The starting design was an 85-residue minibinder against a Fur family ferric uptake transcriptional regulator from Yimella. All structures and binding effects described here were computed, and none were measured.

Target sequence: MQSQPATQVDAAVAAVRAQGERITTARRAVLEALADRPHLDADAVAGRVGERHPGVHRATIYRCLQSLVDLGVIAHTHVPDSATIYHLAVSGHSHSHLQCAGCQRMFDVPVAWLAELSARADRELGFTLDAGHAALLGRCADCREPGPPSGRAVNERPGYGPATNS

Starting design: MSRRKKYFAINIEMKEPDLKTLNRAWRILFFHFKKEGPRSLLALDGVILFFKNSPEAKERIEREVEEILKERFGGYEFEVYTYAN

Backbone model:
């Protein structure tokens, strides 16, 4: 089921054109770089584009990234204290984020995990939850209890259960 | 005195993504590198770790990641790539 990079580029190009926008050399090169490697930051994209297209300035690439995000053709994730990273929007569905308040680890989860919450919010409050932009704060298994995590390799599956409110 | 943070990123893509397996790999790597204290993201298709940019540590960290994946996850296919800022 996984699309080939060339097919992903064609789909992204079609999405740009559907918005009434032109495919420039810079735009195609950015889309190609992200089809080859997801989750690159802006400098990594610029480096890969520069390898194939030495005449494309980095400032042009940064503007392309911003423009393609605005068009919804690519998406970004901000990792606090680190980077904004990019990926093609056409290669996957939207996702929600969980963030651990203890260790700051970030989890992407499918929006389907919020389906019951979305349905309840709509039914009970008339509220439309935007699950694709949701970020939920919590604590992972390693931060819920006092005591340091082991420094040794751990062959244990994490258990995630619903929070218990009293 | 504000200074942009510099980092070295390791992206670990799983070819046939399985979130439980990715979470296990992520947790093992996070604790293996606890001293370095990287920021990290569990993505739907992989794990990304962001380390302070330390060129002398980069080769060691890459090697250790590859060794852990081979030793603990040898039945799975991963593609590992890196970049620095």
């Amino acid at each position: 089921m996984q699309s080939q990079p060339a097919t992903q580029v064609d789909a992204a190009v079609a999405a740009v054109r559907a918005q009434g926008e032109r495919i420039t050399t810079a735009r195609r090169a950015v889309l190609e770089a992200l089809a080859d490697r997801p989750h690159l930051d802006a400098d990594a994209v610029a480096g890969r584009v520069g390898e194939r297209h030495p005449g494309v300035h980095r400032a042009t690439i940064y503007r392309c990234l911003q423009s393609l995000v605005d068009l919804g053709v690519i998406a970004h994730t901000h990792v606090p204290d680190s980077a904004t990273i990019y990926h093609l929007a056409v290669s996957g569905h939207s996702h929600s984020h969980l963030q651990c308040a203890g260790c700051q680890r970030m989890f992407d989860v499918p929006v389907a995990w919020l389906a019951e919450l979305s349905a309840r919010a709509d039914r009970e409050l008339g509220f439309t939850l935007d699950a694709g932009h949701a970020a939920l704060l919590g604590r992972c298994a390693d931060c819920r209890e006092p005591g340091p995590p082991s420094g040794r390799a751990v062959n244990e599956r994490p258990g995630y259960g619903p929070a218990t409110n009293s | 005195m504000s200074r942009r943070k510099k980092y070295f990123a390791i992206n670990i893509e799983m070819k046939e993504p399985d979130l439980k397996t990715l979470n296990r790999a992520w947790r093992i790597l996070f604790f293996h590198f606890k001293k370095e204290g990287p920021r990290s993201l569990l993505a739907l298709d992989g794990v990304i770790l962001f380390f302070k940019n330390s060129p002398e540590a980069k080769e060691r960290i890459e090697r250790e990641v590859e060794e852990i994946l081979k030793e603990r996850f040898g039945g799975y296919e991963f593609e590992v790539y890196t970049y620095a800022n």

The binder's second strand paired with a target strand, through backbone hydrogen bonds from binder L42 to target M106 and D108. Its first helix lay alongside, reaching target C103, R105, F107, W113 and D142. On the other side, the binder's fourth strand met the target's R37–D41 loop, while binder F50, on the third strand, covered target V79, S82, A83 and I85. Each variant was compared with the parent sequence, meaning the best design up to that point.

Given K20E+R24N+Y81E, the model expected diminished binding. The variant could not be placed reliably on the target. K20 and R24, in the first helix, had made no lasting contact, whereas Y81, on the fourth strand, had rested against target R37 and L40 and hydrogen-bonded to the backbone of P38. Losing that ring is a plausible cause, although the set also made the binder considerably more negative.

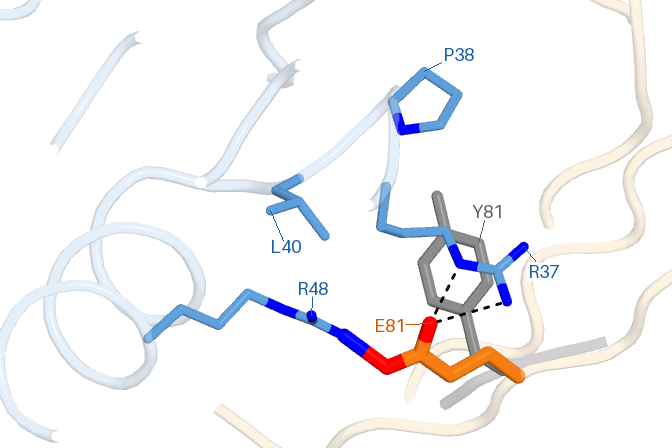
Y81E near target R37, P38 and L40, with the old side chain in gray, the new one in orange and target residues in blue. In every panel, a dashed line is a polar contact in that particular model; the text follows the consensus of the predictions, so the two can differ.

K15N+K34L+D45R was modeled next, and it appeared to impair binding. Again the binding mode was uncertain. K15, in a loop, had only grazed target Q2, and K34, in the first helix, had no persistent partner. D45, in the loop after the second strand, had hydrogen-bonded to target H39. A long, positive arginine may be a poor substitute there, but it was not tested alone.

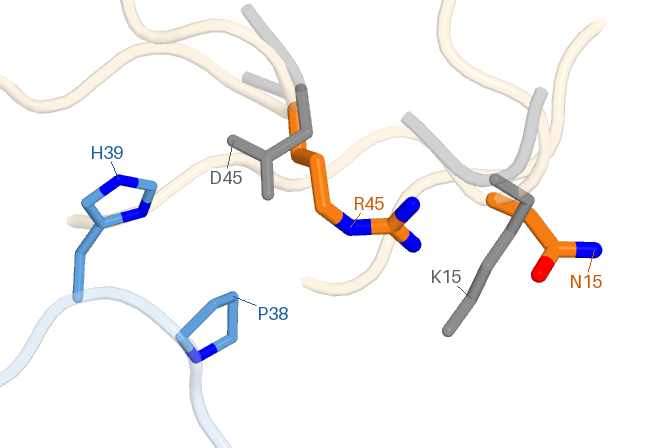
D45R and K15N, with target P38 and H39.

W26V+L41Y+Y81W rendered the binder far more potent in the prediction. On the second strand, L41 had touched only target M106. Tyrosine also reached T77, I85 and D108 and hydrogen-bonded to D108, so its ring and hydroxyl seem to suit this partly hydrophobic, partly polar patch. In the first helix, V26 kept tryptophan's contact with target R105 but gave up M106 and F107. W81 stayed against target R37 and L40, while the hydrogen bonds from binder positions 81 and 11 to the P38 backbone disappeared. Binder R27 and F31 also picked up contacts with target G147–P149. This trial could not apportion the gain, and all three replacements entered the parent sequence.

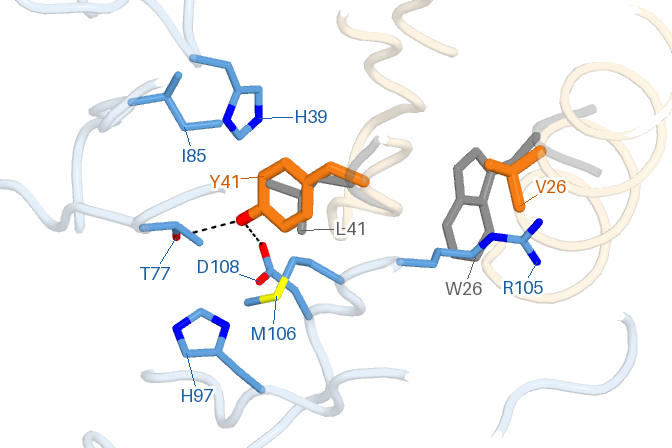
L41Y and W26V, with target T77, I85, R105, M106 and D108.

The L19I+L42M+E79W variant was predicted to bind far less strongly than the parent sequence. In the first helix, I19 lost leucine's contact with target W113. On the fourth strand, W79 only brushed target R37, with which glutamate had formed a salt bridge. M42 preserved both the strand pairing and the contact with target F107. The binder also shifted, and its helix lost contacts with target C103, R105 and P149. The changes at 19 and 79 are the more obvious suspects, though neither was isolated.

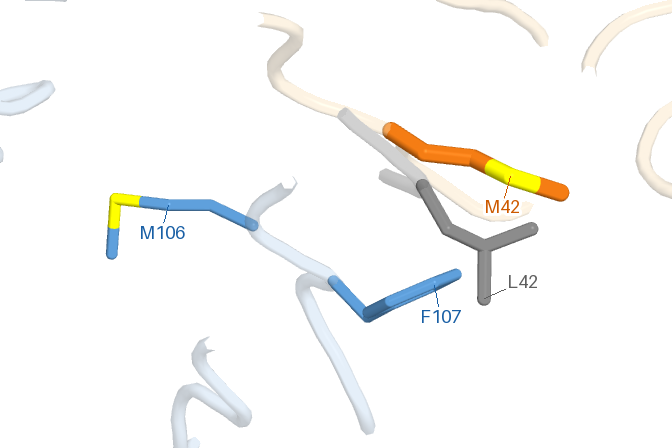
L42M, with target M106 and F107.

The computed effect of R39F on affinity was detrimental. This second-strand arginine had formed a salt bridge with target D81, hydrogen-bonded to the backbone of P80 and leaned on Q104. Phenylalanine lay against target V79, P80 and Q104 but could make neither polar bond. The added hydrophobic contact apparently did not make up for them.

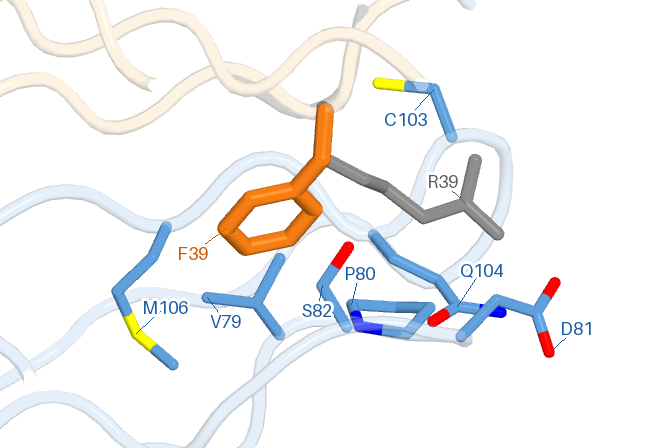
R39F, with target V79, P80, D81 and Q104.

With N23E, the model expected greatly diminished binding. N23, in the first helix, had made only glancing contact with target F107, yet the variant had no dependable placement. So light a contact does not explain the result. One possibility is that a longer, charged side chain is poorly tolerated beside that hydrophobic ring.

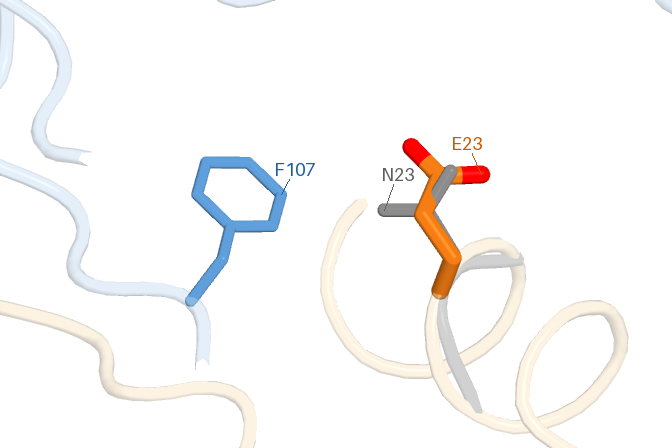
N23E beside target F107, with the variant laid onto the earlier design's pose.

W81Y, a return to the starting residue, appeared to impair binding in the model. Tyrosine kept the contact with target R37 and restored the hydrogen bond to the P38 backbone, and binder N11 gained bonds to the backbone of target P38 and H39. However, the ring no longer reached target L40, and binder V26 and F30 lost contact with target R105 and C103, respectively. Tryptophan's broader surface seems to have been worth more than the hydrogen bonds, which suggests that Y81W contributed to the earlier gain.

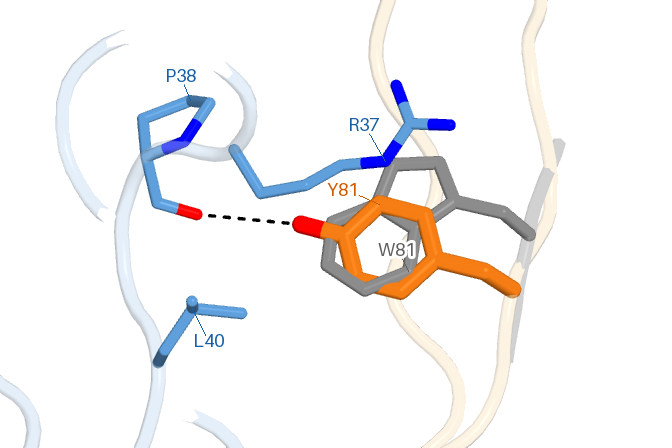
W81Y, with target R37, P38 and L40.

S40W+D45Q+W81E made the binder a far less potent one by prediction. No reliable complex emerged. S40, on the second strand, had hydrogen-bonded to target R105 and paired its backbone with M106, where tryptophan may be too bulky. Loop residue D45 had bonded to target Q2 and H39, and W81 had covered target R37 and L40. Any of the three could be responsible, though this was the second weakened variant carrying glutamate at 81.

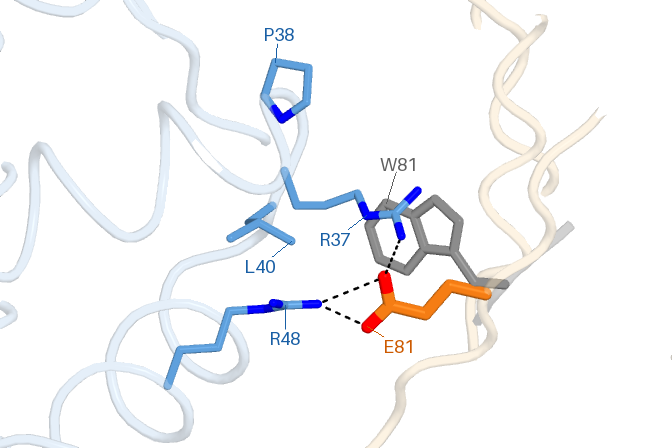
W81E, with target R37, P38 and L40.

The L19Q variant was expected to bind less strongly than the parent sequence. Glutamine left target W113 and merely skimmed D108, and binder R27 and F31, further along the same helix, lost contact with target P149 and G147. Isoleucine had also missed W113, so this position probably needs leucine's shape as well as its hydrophobicity.

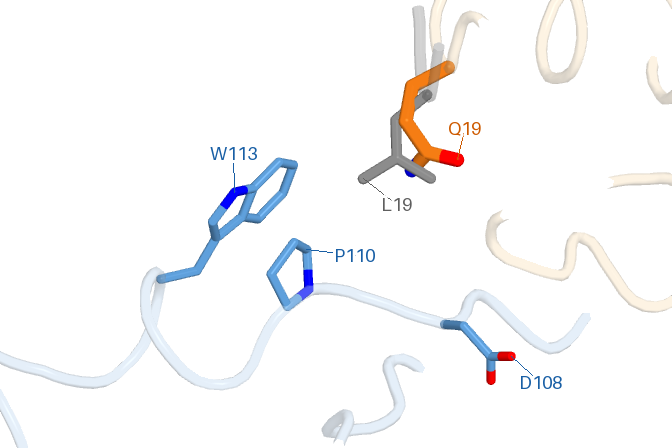
L19Q, with target D108, P110 and W113.

For N11R+F30E+L42M, the predicted effect on affinity was strongly detrimental. The model could not settle on a binding mode. N11, on the first strand, had been in faint contact with target P38 and H39, and F30, in the first helix, had lain against target C103, R105 and D142. Glutamate there would remove a ring and could put a negative charge near D142. Methionine at 42 had earlier preserved the strand pairing, but both variants containing it fared much worse, so it cannot be assumed harmless.

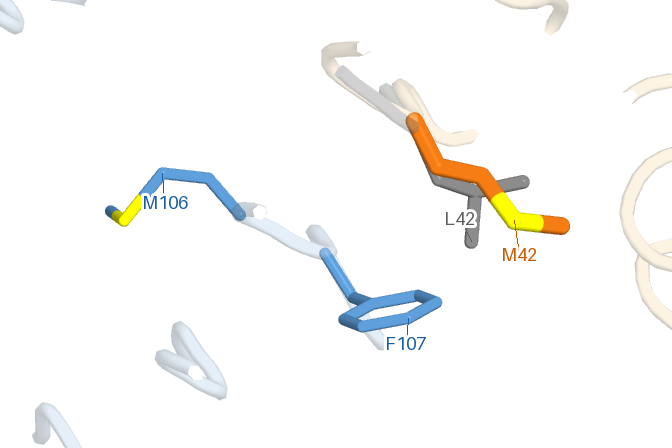
L42M, with target M106 and F107.

Given R27V, the model expected a large loss of binding. From the first helix, R27 had formed a salt bridge with target D142 and lain along P149. Valine has neither the charge nor the reach to do this, and the variant's position on the target became uncertain. Its β-branching may also have weakened the helix.

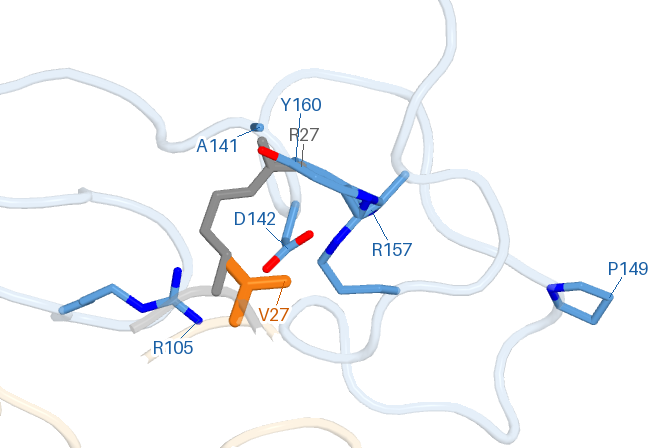
R27V, with target A141, D142 and P149.

When F30N+F78Y+Y83R was modeled, it appeared to impair binding. On the fourth strand, Y83 had sat against target L40, D41 and A44 and hydrogen-bonded to the backbone of H39 and D41. Arginine only grazed D41 and A44, despite its complementary charge. In the helix, N30 retained just a light touch on target R105, while position 78, also on the fourth strand, stayed out of the interface. The two lost rings probably account for the decline, in unknown proportions.

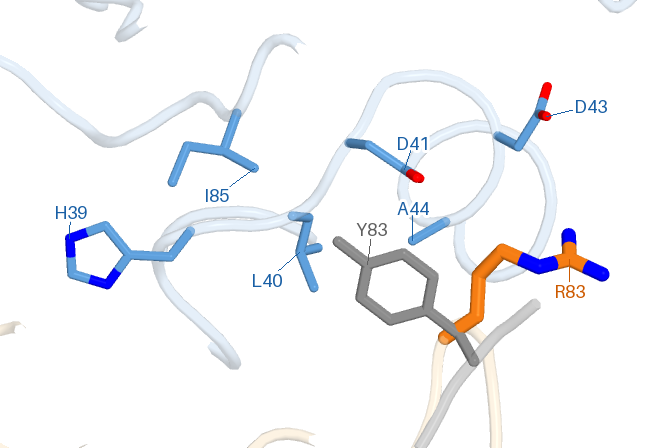
Y83R, with target H39, L40, D41 and A44.

E79D left the binder about as potent as before in the prediction. The shorter side chain on the fourth strand still formed the salt bridge with target R37, suggesting that charge matters more than length here. The parent sequence kept glutamate.

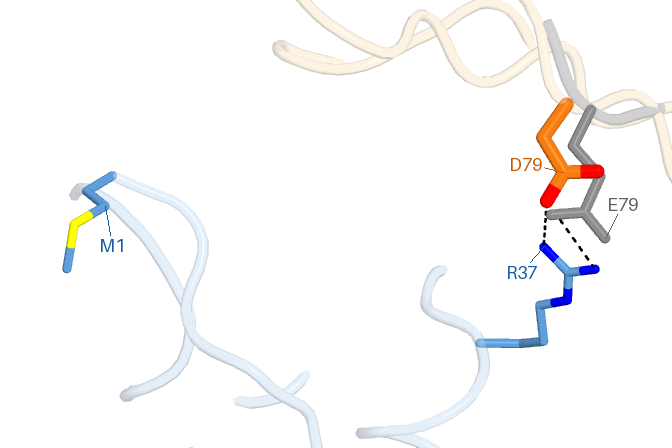
E79D, with target R37.

The S40Q+F50Y+F78G variant was computed to bind far less strongly than the parent sequence. Q40 kept serine's hydrogen bond to target R105 and its backbone pairing with M106. On the third strand, Y50 still touched target V79 and S82 but lost A83 and I85, perhaps because a hydroxyl fits poorly in that mostly nonpolar patch. Binder Y41 also lost contact with target T77. Position 78 had no lasting target contact before or after, but glycine could destabilize the binder's sheet, so the cause remained unresolved.

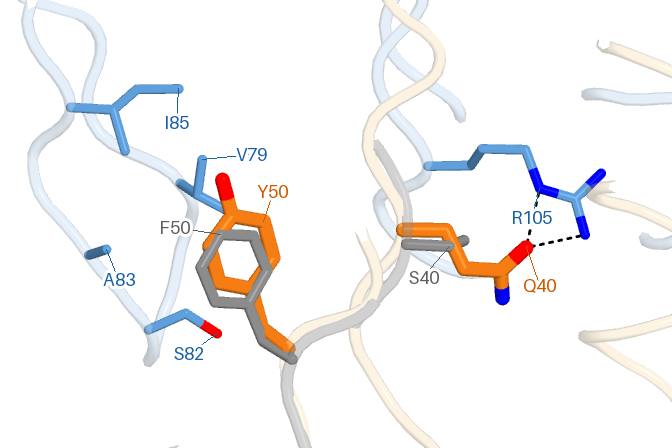
F50Y and S40Q, with target V79, S82, A83, I85 and R105.

The predicted effect of A43P on affinity was beneficial. Proline, in the loop just after the second strand, rested against target H39 as alanine had. Elsewhere, binder K5 gained a hydrogen bond to the backbone of target D81, binder R27 moved from target P149 to A141, and binder L42 reached target R105. Contacts from binder Y7 to target S82 and from binder F30 to target C103 were lost. These exchanges do not clearly explain the gain, but proline may stiffen the loop in a shape suited to binding. The replacement was kept.

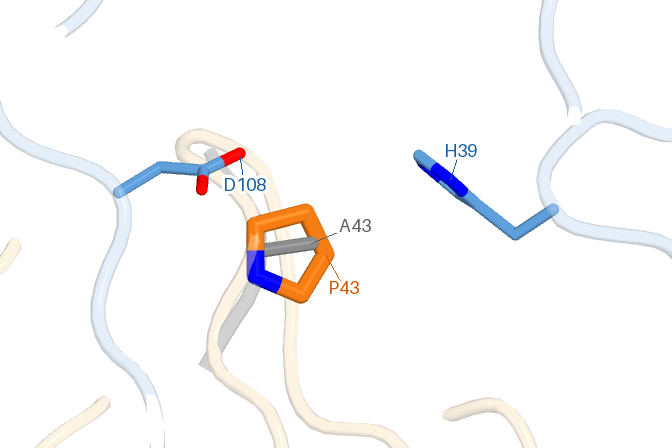
A43P, with target H39 and D108.

The best design overall carried W26V+L41Y+A43P+Y81W. It was predicted to bind far better than the starting design, and its interface was modeled with confidence.

Final design: MSRRKKYFAINIEMKEPDLKTLNRAVRILFFHFKKEGPRSYLPLDGVILFFKNSPEAKERIEREVEEILKERFGGYEFEVWTYAN

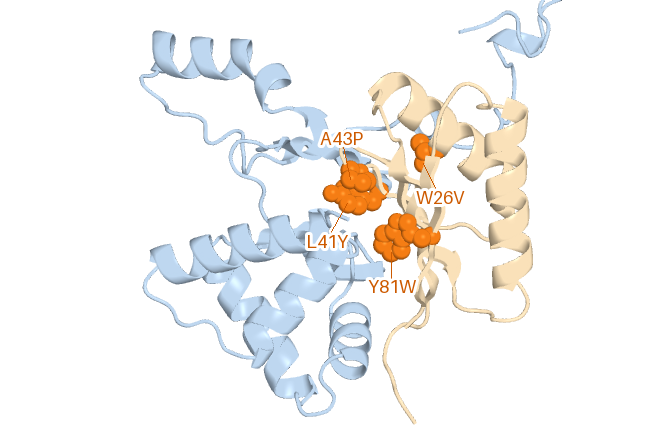
The whole final complex, with the target in pale blue, the binder in pale orange and the side chains that differ from the start as orange spheres.

Against this target, the predictions favor a binder strand that pairs with target M106 and D108 through positions 40 and 42, flanked by aromatic side chains and matched charges. Single replacements give the firmest guidance: arginine at 27 for target D142, arginine at 39 for target D81, leucine at 19 for target W113, tryptophan over tyrosine at 81 for target R37 and L40, and proline at 43 beside target H39. Either acidic residue serves at 79, opposite target R37. Combined replacements lend less certain support to tyrosine at 41, spanning target T77, I85, M106 and D108, and to keeping binder F30, F50 and Y83, while valine was enough at 26. The predictions disfavor trading the salt bridges for hydrophobic side chains, swapping interface rings for polar or charged residues, and placing glutamate at 23 next to target F107.